# Redesigning a nanobody against a Mesorhizobium DUF2513 protein

The target was a DUF2513 domain-containing protein from an unclassified Mesorhizobium.

Target sequence: MFAICASNSLCSLCQLCRLQRVFRIRRLRWLRHIQMKRDPDLIRKLLLRFEKTEEIRLSRPDLATDGYSEEQVRLHLDLLEEKGWLDHHIVQMGMTRFDTGYRPTHDGYDFLDSVRDPQIWEKTKQGARKVGALSLDVLSDIAKGIIKKRIADLSGVEVEF

Starting nanobody, numbered sequentially along the chain: QVQLQESGGGLVQAGGSLRLSCAASGNIIKNYVVGWYRQAPGKEREFVAGIFRSRTNYADSVKGRFTISRDNAKNTVYLQMNSLKPEDTAVYYCAAYDLRTYKRYWGQGTQVTVSS

Modelled complex:
Amino acid sequence: MFAICASNSLCSLCQLCRLQRVFRIRRLRWLRHIQMKRDPDLIRKLLLRFEKTEEIRLSRPDLATDGYSEEQVRLHLDLLEEKGWLDHHIVQMGMTRFDTGYRPTHDGYDFLDSVRDPQIWEKTKQGARKVGALSLDVLSDIAKGIIKKRIADLSGVEVEF
Amino acid sequence: QVQLQESGGGLVQAGGSLRLSCAASGNIIKNYVVGWYRQAPGKEREFVAGIFRSRTNYADSVKGRFTISRDNAKNTVYLQMNSLKPEDTAVYYCAAYDLRTYKRYWGQGTQVTVSS
């Protein structure tokens, strides 16, 4: 779709075509920026996939998620790996590397445990939107805070995480 | 922890075939990266073939002649060896790499001898 204007070069040297080209480039960057934004629901959905399988590792194709592009999923897997919530392991055998896929780390499971409950998850997202930050650290801190408050409300005992 | 037992070795004439088996116990083999290695007298152990899920890899010296496969129901990995040559003579070892602990487990080996 987007390659038509670039490959066909129908927009030659007229001033109106230049303005339309600039406008289209800005629109395309806006769309790519939206697609590349962190999506907290995708982060949670990816981690939940490991609880729905008998496999101890899932490959990138196994982690395809309805409503998200392959590029969105790849970006979020990279973010989860960089954070240390997913482990991506490759085994060398002879001259070939076996990509064994992804597995949640201890920290990844701890986050998932915090947000598995949909009510906690919705409150976590609301808190993240109020502070205007969607980083994994912010999501984790908010979820932990919600759990601490719930424990205190139910038992009267303050819990440190 | 997995325990591996190789079988199926023996004496065979050049051009013949053998099928080696690597039976696993103590854990489910589908959760491992499994490989076959071989060691000829006076030489270092060398990689032969590996399998993980549906993906396979072979040493150049055996490509087209050897096939690795897995039967999850029998918890067993196979090495089908066709068009055998005297230089294939070695002790063949099965190895399993645990994807949870990153430990490697070895079988005791099975002798394959290919006569001229």

Nothing was measured in the lab; all structures and effects on binding were predicted.

With N31M+F52N, predicted binding came out weaker than for the starting design. The binder's Asn31 in CDR1 had rested against target Ile56, and its Phe52 in CDR2 against target Phe98 and Thr100. Trading an aromatic ring for a small amide may have cost packing, but the variant could not be placed reliably on the target. The starting sequence remained the working design.

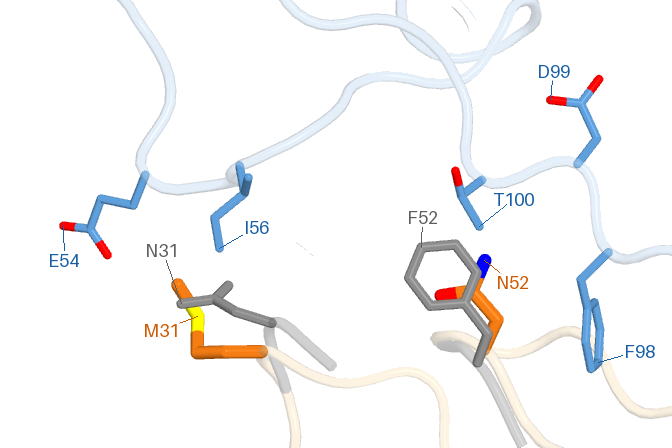
N31M+F52N, with old side chains in gray, new ones in orange, and target residues including Ile56, Phe98 and Thr100 in blue. Each close-up shows one of several predicted models, with close polar atoms joined by dashes; the text counts only contacts that most of the models share.

With V34A+L99K+Y102F, modelled binding weakened, and the substitutions were dropped. Val34 in CDR1 had only grazed target Met93. In CDR3, Leu99 had packed against target Arg57 and Thr100, while Tyr102 had leaned on target His89 and hydrogen-bonded to target Arg57, Asp87 and Arg103. No dependable complex emerged, so the missing hydroxyl and a new positive charge near target Arg57 were only possible causes.

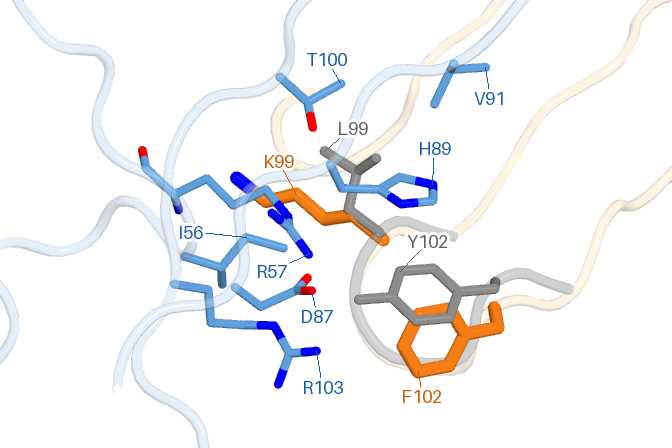
L99K and Y102F overlaid on the earlier pose, with target Arg57, Asp87, His89, Thr100 and Arg103.

The next step tried V33S+N57Y; binding dropped, according to the model, and the working design stayed. Val33 in CDR1 had sat among target Val91, Met93 and Phe98, and Asn57 in CDR2 against target Thr96 and Phe98. Serine seemed a poor match for that greasy patch, though the variant's position was too uncertain to show what either new residue did.

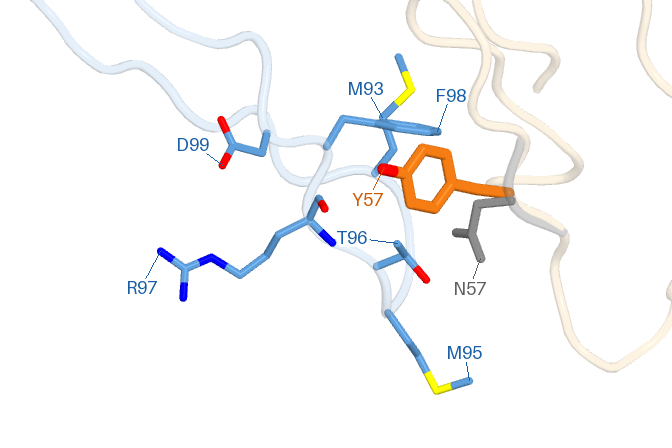
N57Y overlaid on the earlier pose, near target Thr96, Arg97 and Phe98.

With N31I+T56L, computed binding was weaker than for the working design, and the pair was set aside. Asn31 had touched target Ile56, and Thr56 in CDR2 had brushed target Phe98. Hydrophobic replacements might have suited such neighbours, but there was no trustworthy pose to explain the loss.

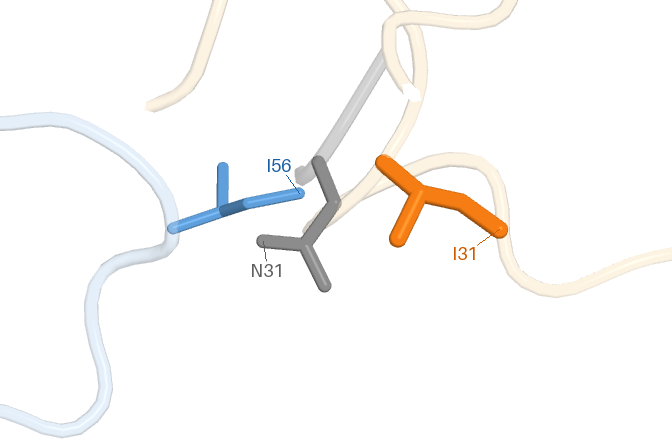
N31I beside target Ile56.

With G35R+I51Y+R55M, predicted binding weakened sharply, and none of the three was kept. Gly35 in CDR1 had lain at the edge of target Met93. In CDR2, Ile51 had skimmed target Phe98 and Arg55 had packed against it. The much larger side chains at 35 and 51 may have crowded the interface or the nanobody's own fold, although the binding geometry was left unresolved.

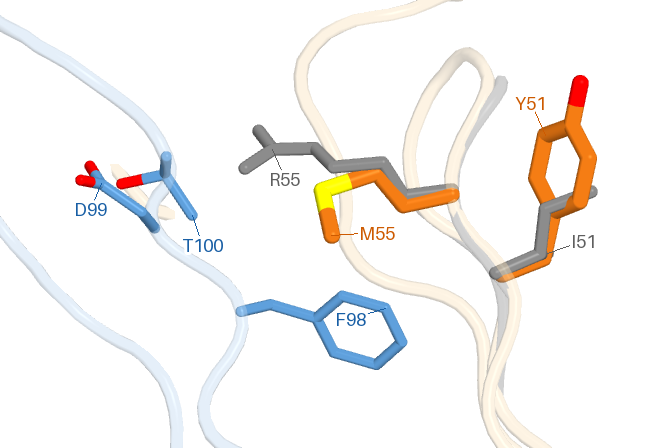
I51Y and R55M overlaid on the earlier pose, with target Phe98, Asp99 and Thr100.

Next came S54D+N57K; modelled binding rose, and this became the working design. Both substitutions lay in CDR2, where position 54 had no lasting target contact before or after. Asn57 had touched target Thr96 and Phe98, whereas Lys57 lay against target Arg97 and Phe98 and hydrogen-bonded to the Arg97 backbone. Elsewhere, binder Arg104 gained a hydrogen bond to the backbone of target Gln92, and binder Arg55 left target Phe98. Lysine's long stem and hydrogen-bonding tip plausibly suited this strand, but its effect was not separated from that of S54D.

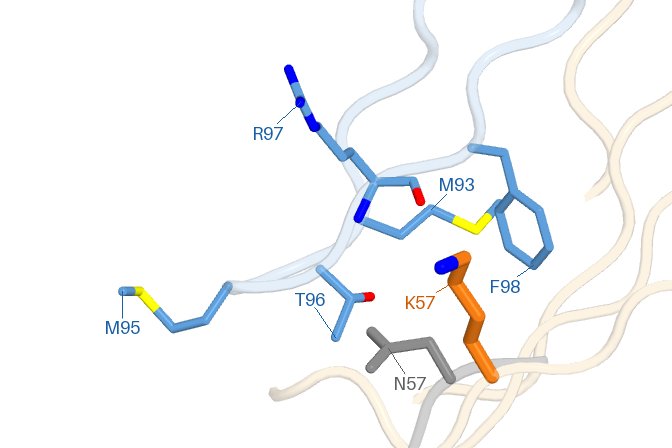
N57K with target Thr96, Arg97 and Phe98.

With V33L+F52K+R53Q, predicted binding came out weaker than for the new working design, which was retained. Leu33 touched the same hydrophobic patch as valine. Lys52 stayed on target Phe98 and Thr100 and also reached target Arg57, hydrogen-bonding to its backbone. In CDR2, Gln53 reduced the salt bridge between Arg53 and target Glu55 to a hydrogen bond. Nearby contacts shifted too, including a new backbone hydrogen bond from binder Leu99 to target Arg57. The lost charge pair or aromatic ring may have outweighed these additions.

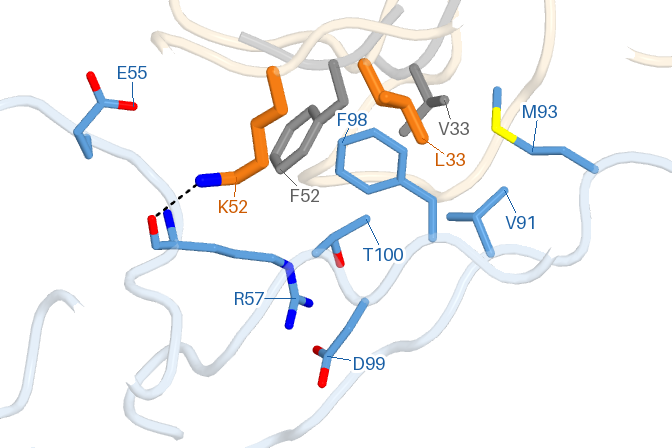
V33L and F52K with target Arg57, Val91, Met93, Phe98 and Thr100.

With V33Q+G50N, computed binding weakened greatly, and the pair was discarded. Val33 had nestled against target Val91, Met93 and Phe98, with Gly50 of CDR2 just reaching the same phenylalanine. Larger, polar amides may have fitted badly in this close, nonpolar space, but no reliable complex was available to check.

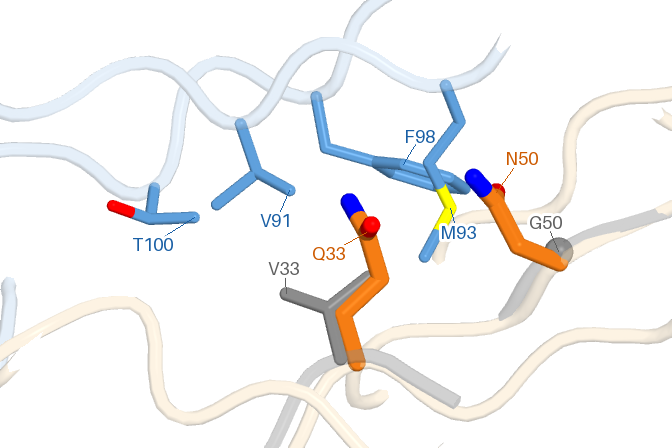
V33Q+G50N overlaid on the earlier pose, with target Val91, Met93 and Phe98.

The following step tried N31D+Y97D; binding rose in the prediction, and both were carried forward. Asp31 only brushed target Ile56, where asparagine had packed. In CDR3, Asp97 kept the tyrosine's contact with target Val91 but gave up its packing and hydrogen bond with target His89. Binder Lys30 also lost a salt bridge to target Glu54. These losses did not explain the gain, though added negative charge might have helped near the target's arginines.

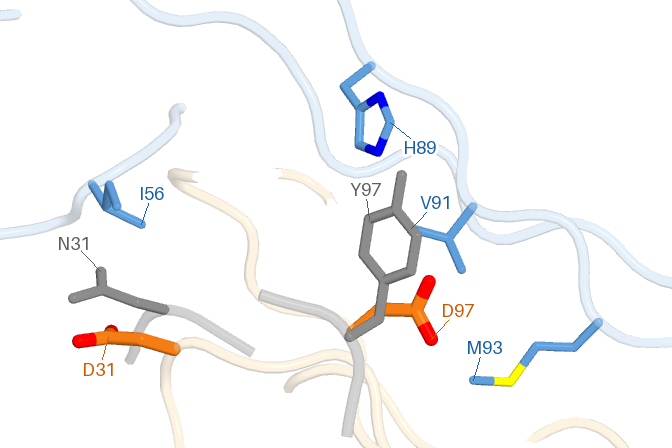
N31D+Y97D with target Ile56, His89, Val91 and Met93.

With I28S+F52H+Y102K, modelled binding came out stronger than for the working design, and all three were adopted. Position 28 in CDR1 made no persistent target contact in either form. His52 kept a ring against target Phe98 and Thr100. Lys102 still rested on target His89, but exchanged the tyrosine's hydrogen bonds to target Arg57 and Asp87 for a salt bridge with Asp87. Meanwhile, binder Arg100 settled against the like-charged target Arg103, and binder Arg55 lost a hydrogen bond to the backbone of target Asp99. The salt bridge was a plausible contributor, though it was never tested alone.

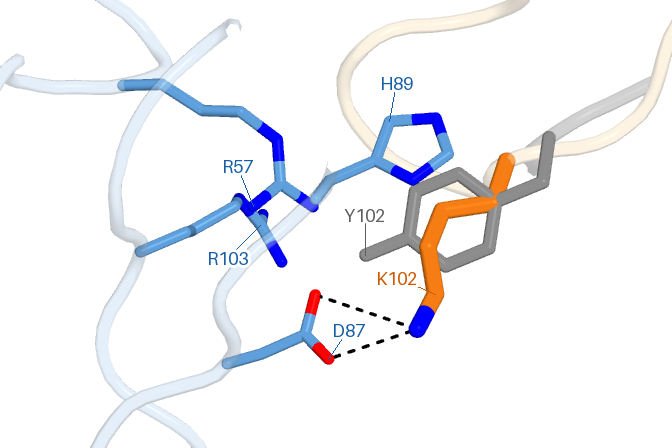
Y102K with target Arg57, Asp87, His89 and Arg103.

With H52K+R100K, predicted binding weakened, so the working design stood. Lys52 kept the contacts with target Phe98 and Thr100 and again bonded to the backbone of target Arg57. In CDR3, Lys100 touched target Ile56 and Arg103 as arginine had, without the close approach of like charges. Binder Val33 lost target Met93 and picked up target Thr100. Lysine at 52 had now appeared in two losing variants, hinting that a flat ring suited the site better than an extra hydrogen bond.

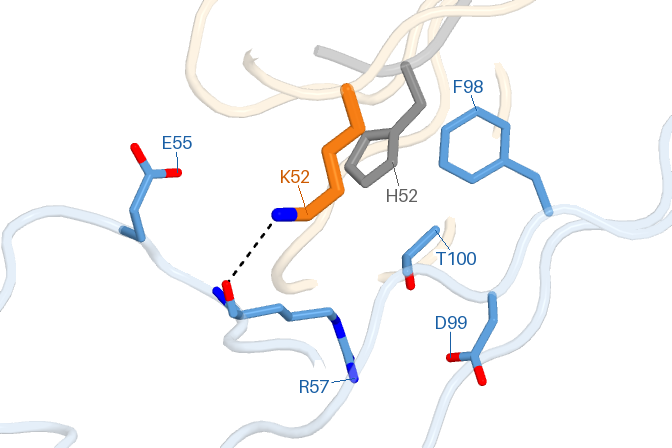
H52K with target Arg57, Phe98 and Thr100.

Then came G50D+L99A; computed binding dropped steeply, and neither was kept. Gly50 had lightly touched target Met93 and Phe98. Leu99 had covered target Ile56, Arg57 and Thr100, with its backbone hydrogen-bonded to that arginine. The variant found no convincing placement. A charge beside the hydrophobic patch, the loss of leucine's bulk, or both could have been responsible.

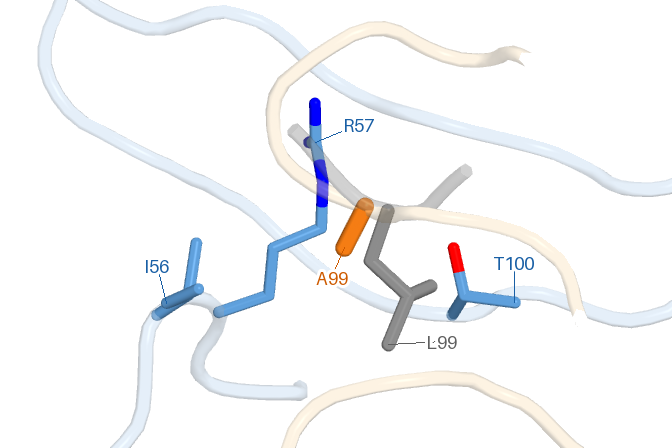
L99A with target Ile56, Arg57 and Thr100.

With D31S+L99P+R104G, binding was predicted to be weaker than for the working design, which stayed in place. Ser31 only grazed target Ile56, against which Asp31 had by then been packing. Pro99 kept the backbone hydrogen bond to target Arg57 and the contact with target Thr100, but no longer packed against target Ile56 or Arg57. Gly104 in CDR3 lost the arginine's hydrogen bond to the backbone of target Gln92. Each smaller side chain gave something up, so the cost may have been shared.

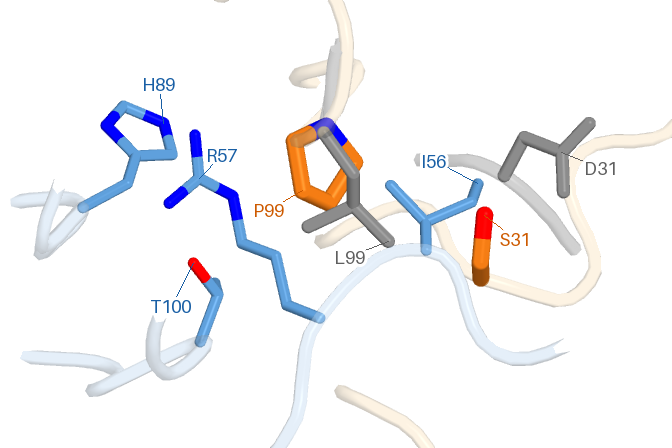
D31S and L99P with target Ile56, Arg57 and Thr100.

With D97F+R100D, modelled binding weakened by a wide margin, and the pair was rejected. Phe97 kept target Val91 and added target His89. Asp100 turned the like-charge encounter with target Arg103 into a salt bridge, but lost the arginine's packing there and on target Ile56. Binder Leu99 also lost target Ile56 and its backbone hydrogen bond to target Arg57. A looser hold on this target loop may have cost more than the salt bridge returned.

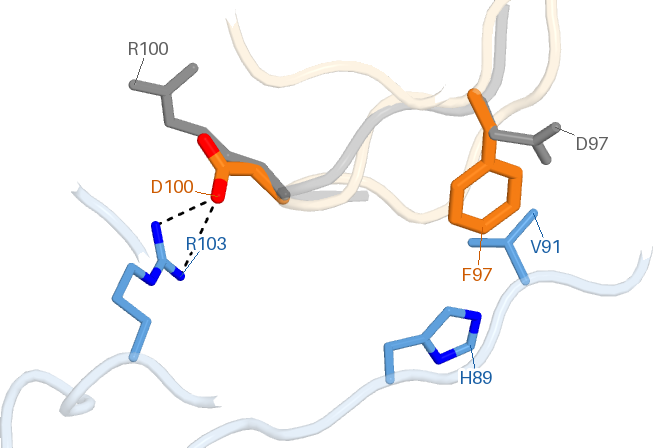
D97F+R100D, with the old binder overlaid on the new pose, beside target His89, Val91 and Arg103.

Another step tried D31E+R100K; predicted binding held about steady, and the working design was left unchanged. Glu31 still touched target Ile56, and Lys100 still touched target Ile56 and Arg103, while binder Arg53 gained contact with target Glu55. Preserving charge and packing apparently sufficed. This also pointed to H52K as the likelier cause of the earlier loss with H52K+R100K.

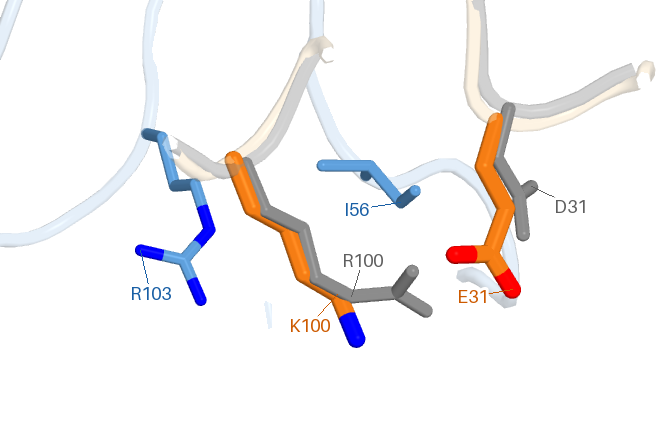
D31E+R100K with target Ile56 and Arg103.

The best design overall carried I28S+N31D+F52H+S54D+N57K+Y97D+Y102K. It was predicted to bind far better than the start, with a confidently modelled interface.

Final sequence: QVQLQESGGGLVQAGGSLRLSCAASGNSIKDYVVGWYRQAPGKEREFVAGIHRDRTKYADSVKGRFTISRDNAKNTVYLQMNSLKPEDTAVYYCAADDLRTKKRYWGQGTQVTVSS

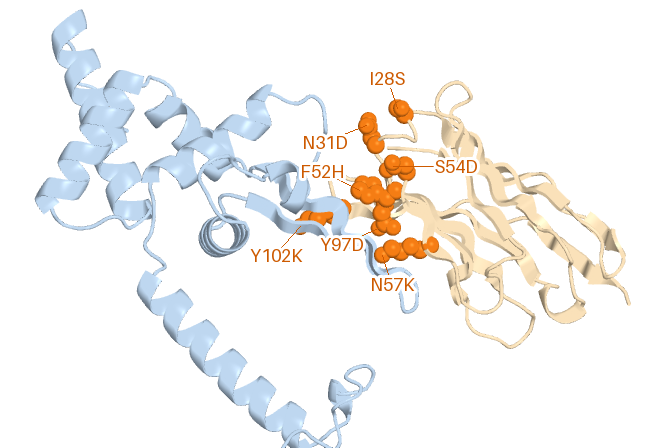
The final complex, with the target in pale blue, the binder in pale orange, and side chains that differ from the start as orange spheres.

The predictions favored a binder that covered the target's Val91, Met93 and Phe98 patch with nonpolar or aromatic side chains: Val33, framework Tyr37 and Phe47, and a ring at 52. They also favored holding the target's Ile56 and Arg57 loop with Leu99, a long arginine or lysine at 100, and an acidic residue at 31. Around these, basic binder residues supplied polar links. Arg53 paired with target Asp62 and Lys102 with target Asp87, while Lys57 and Arg104 reached the target backbone at Arg97 and Gln92. Designs with aspartate at binder position 97 fared better than those with a ring there.

Because substitutions always came in groups, these preferences remained inferences. On the binder, the predictions argued against polar residues at 33, larger residues in place of Gly35 or Gly50, lysine at 52, replacing Leu99, and gaining a salt bridge at the expense of packing on the target loop.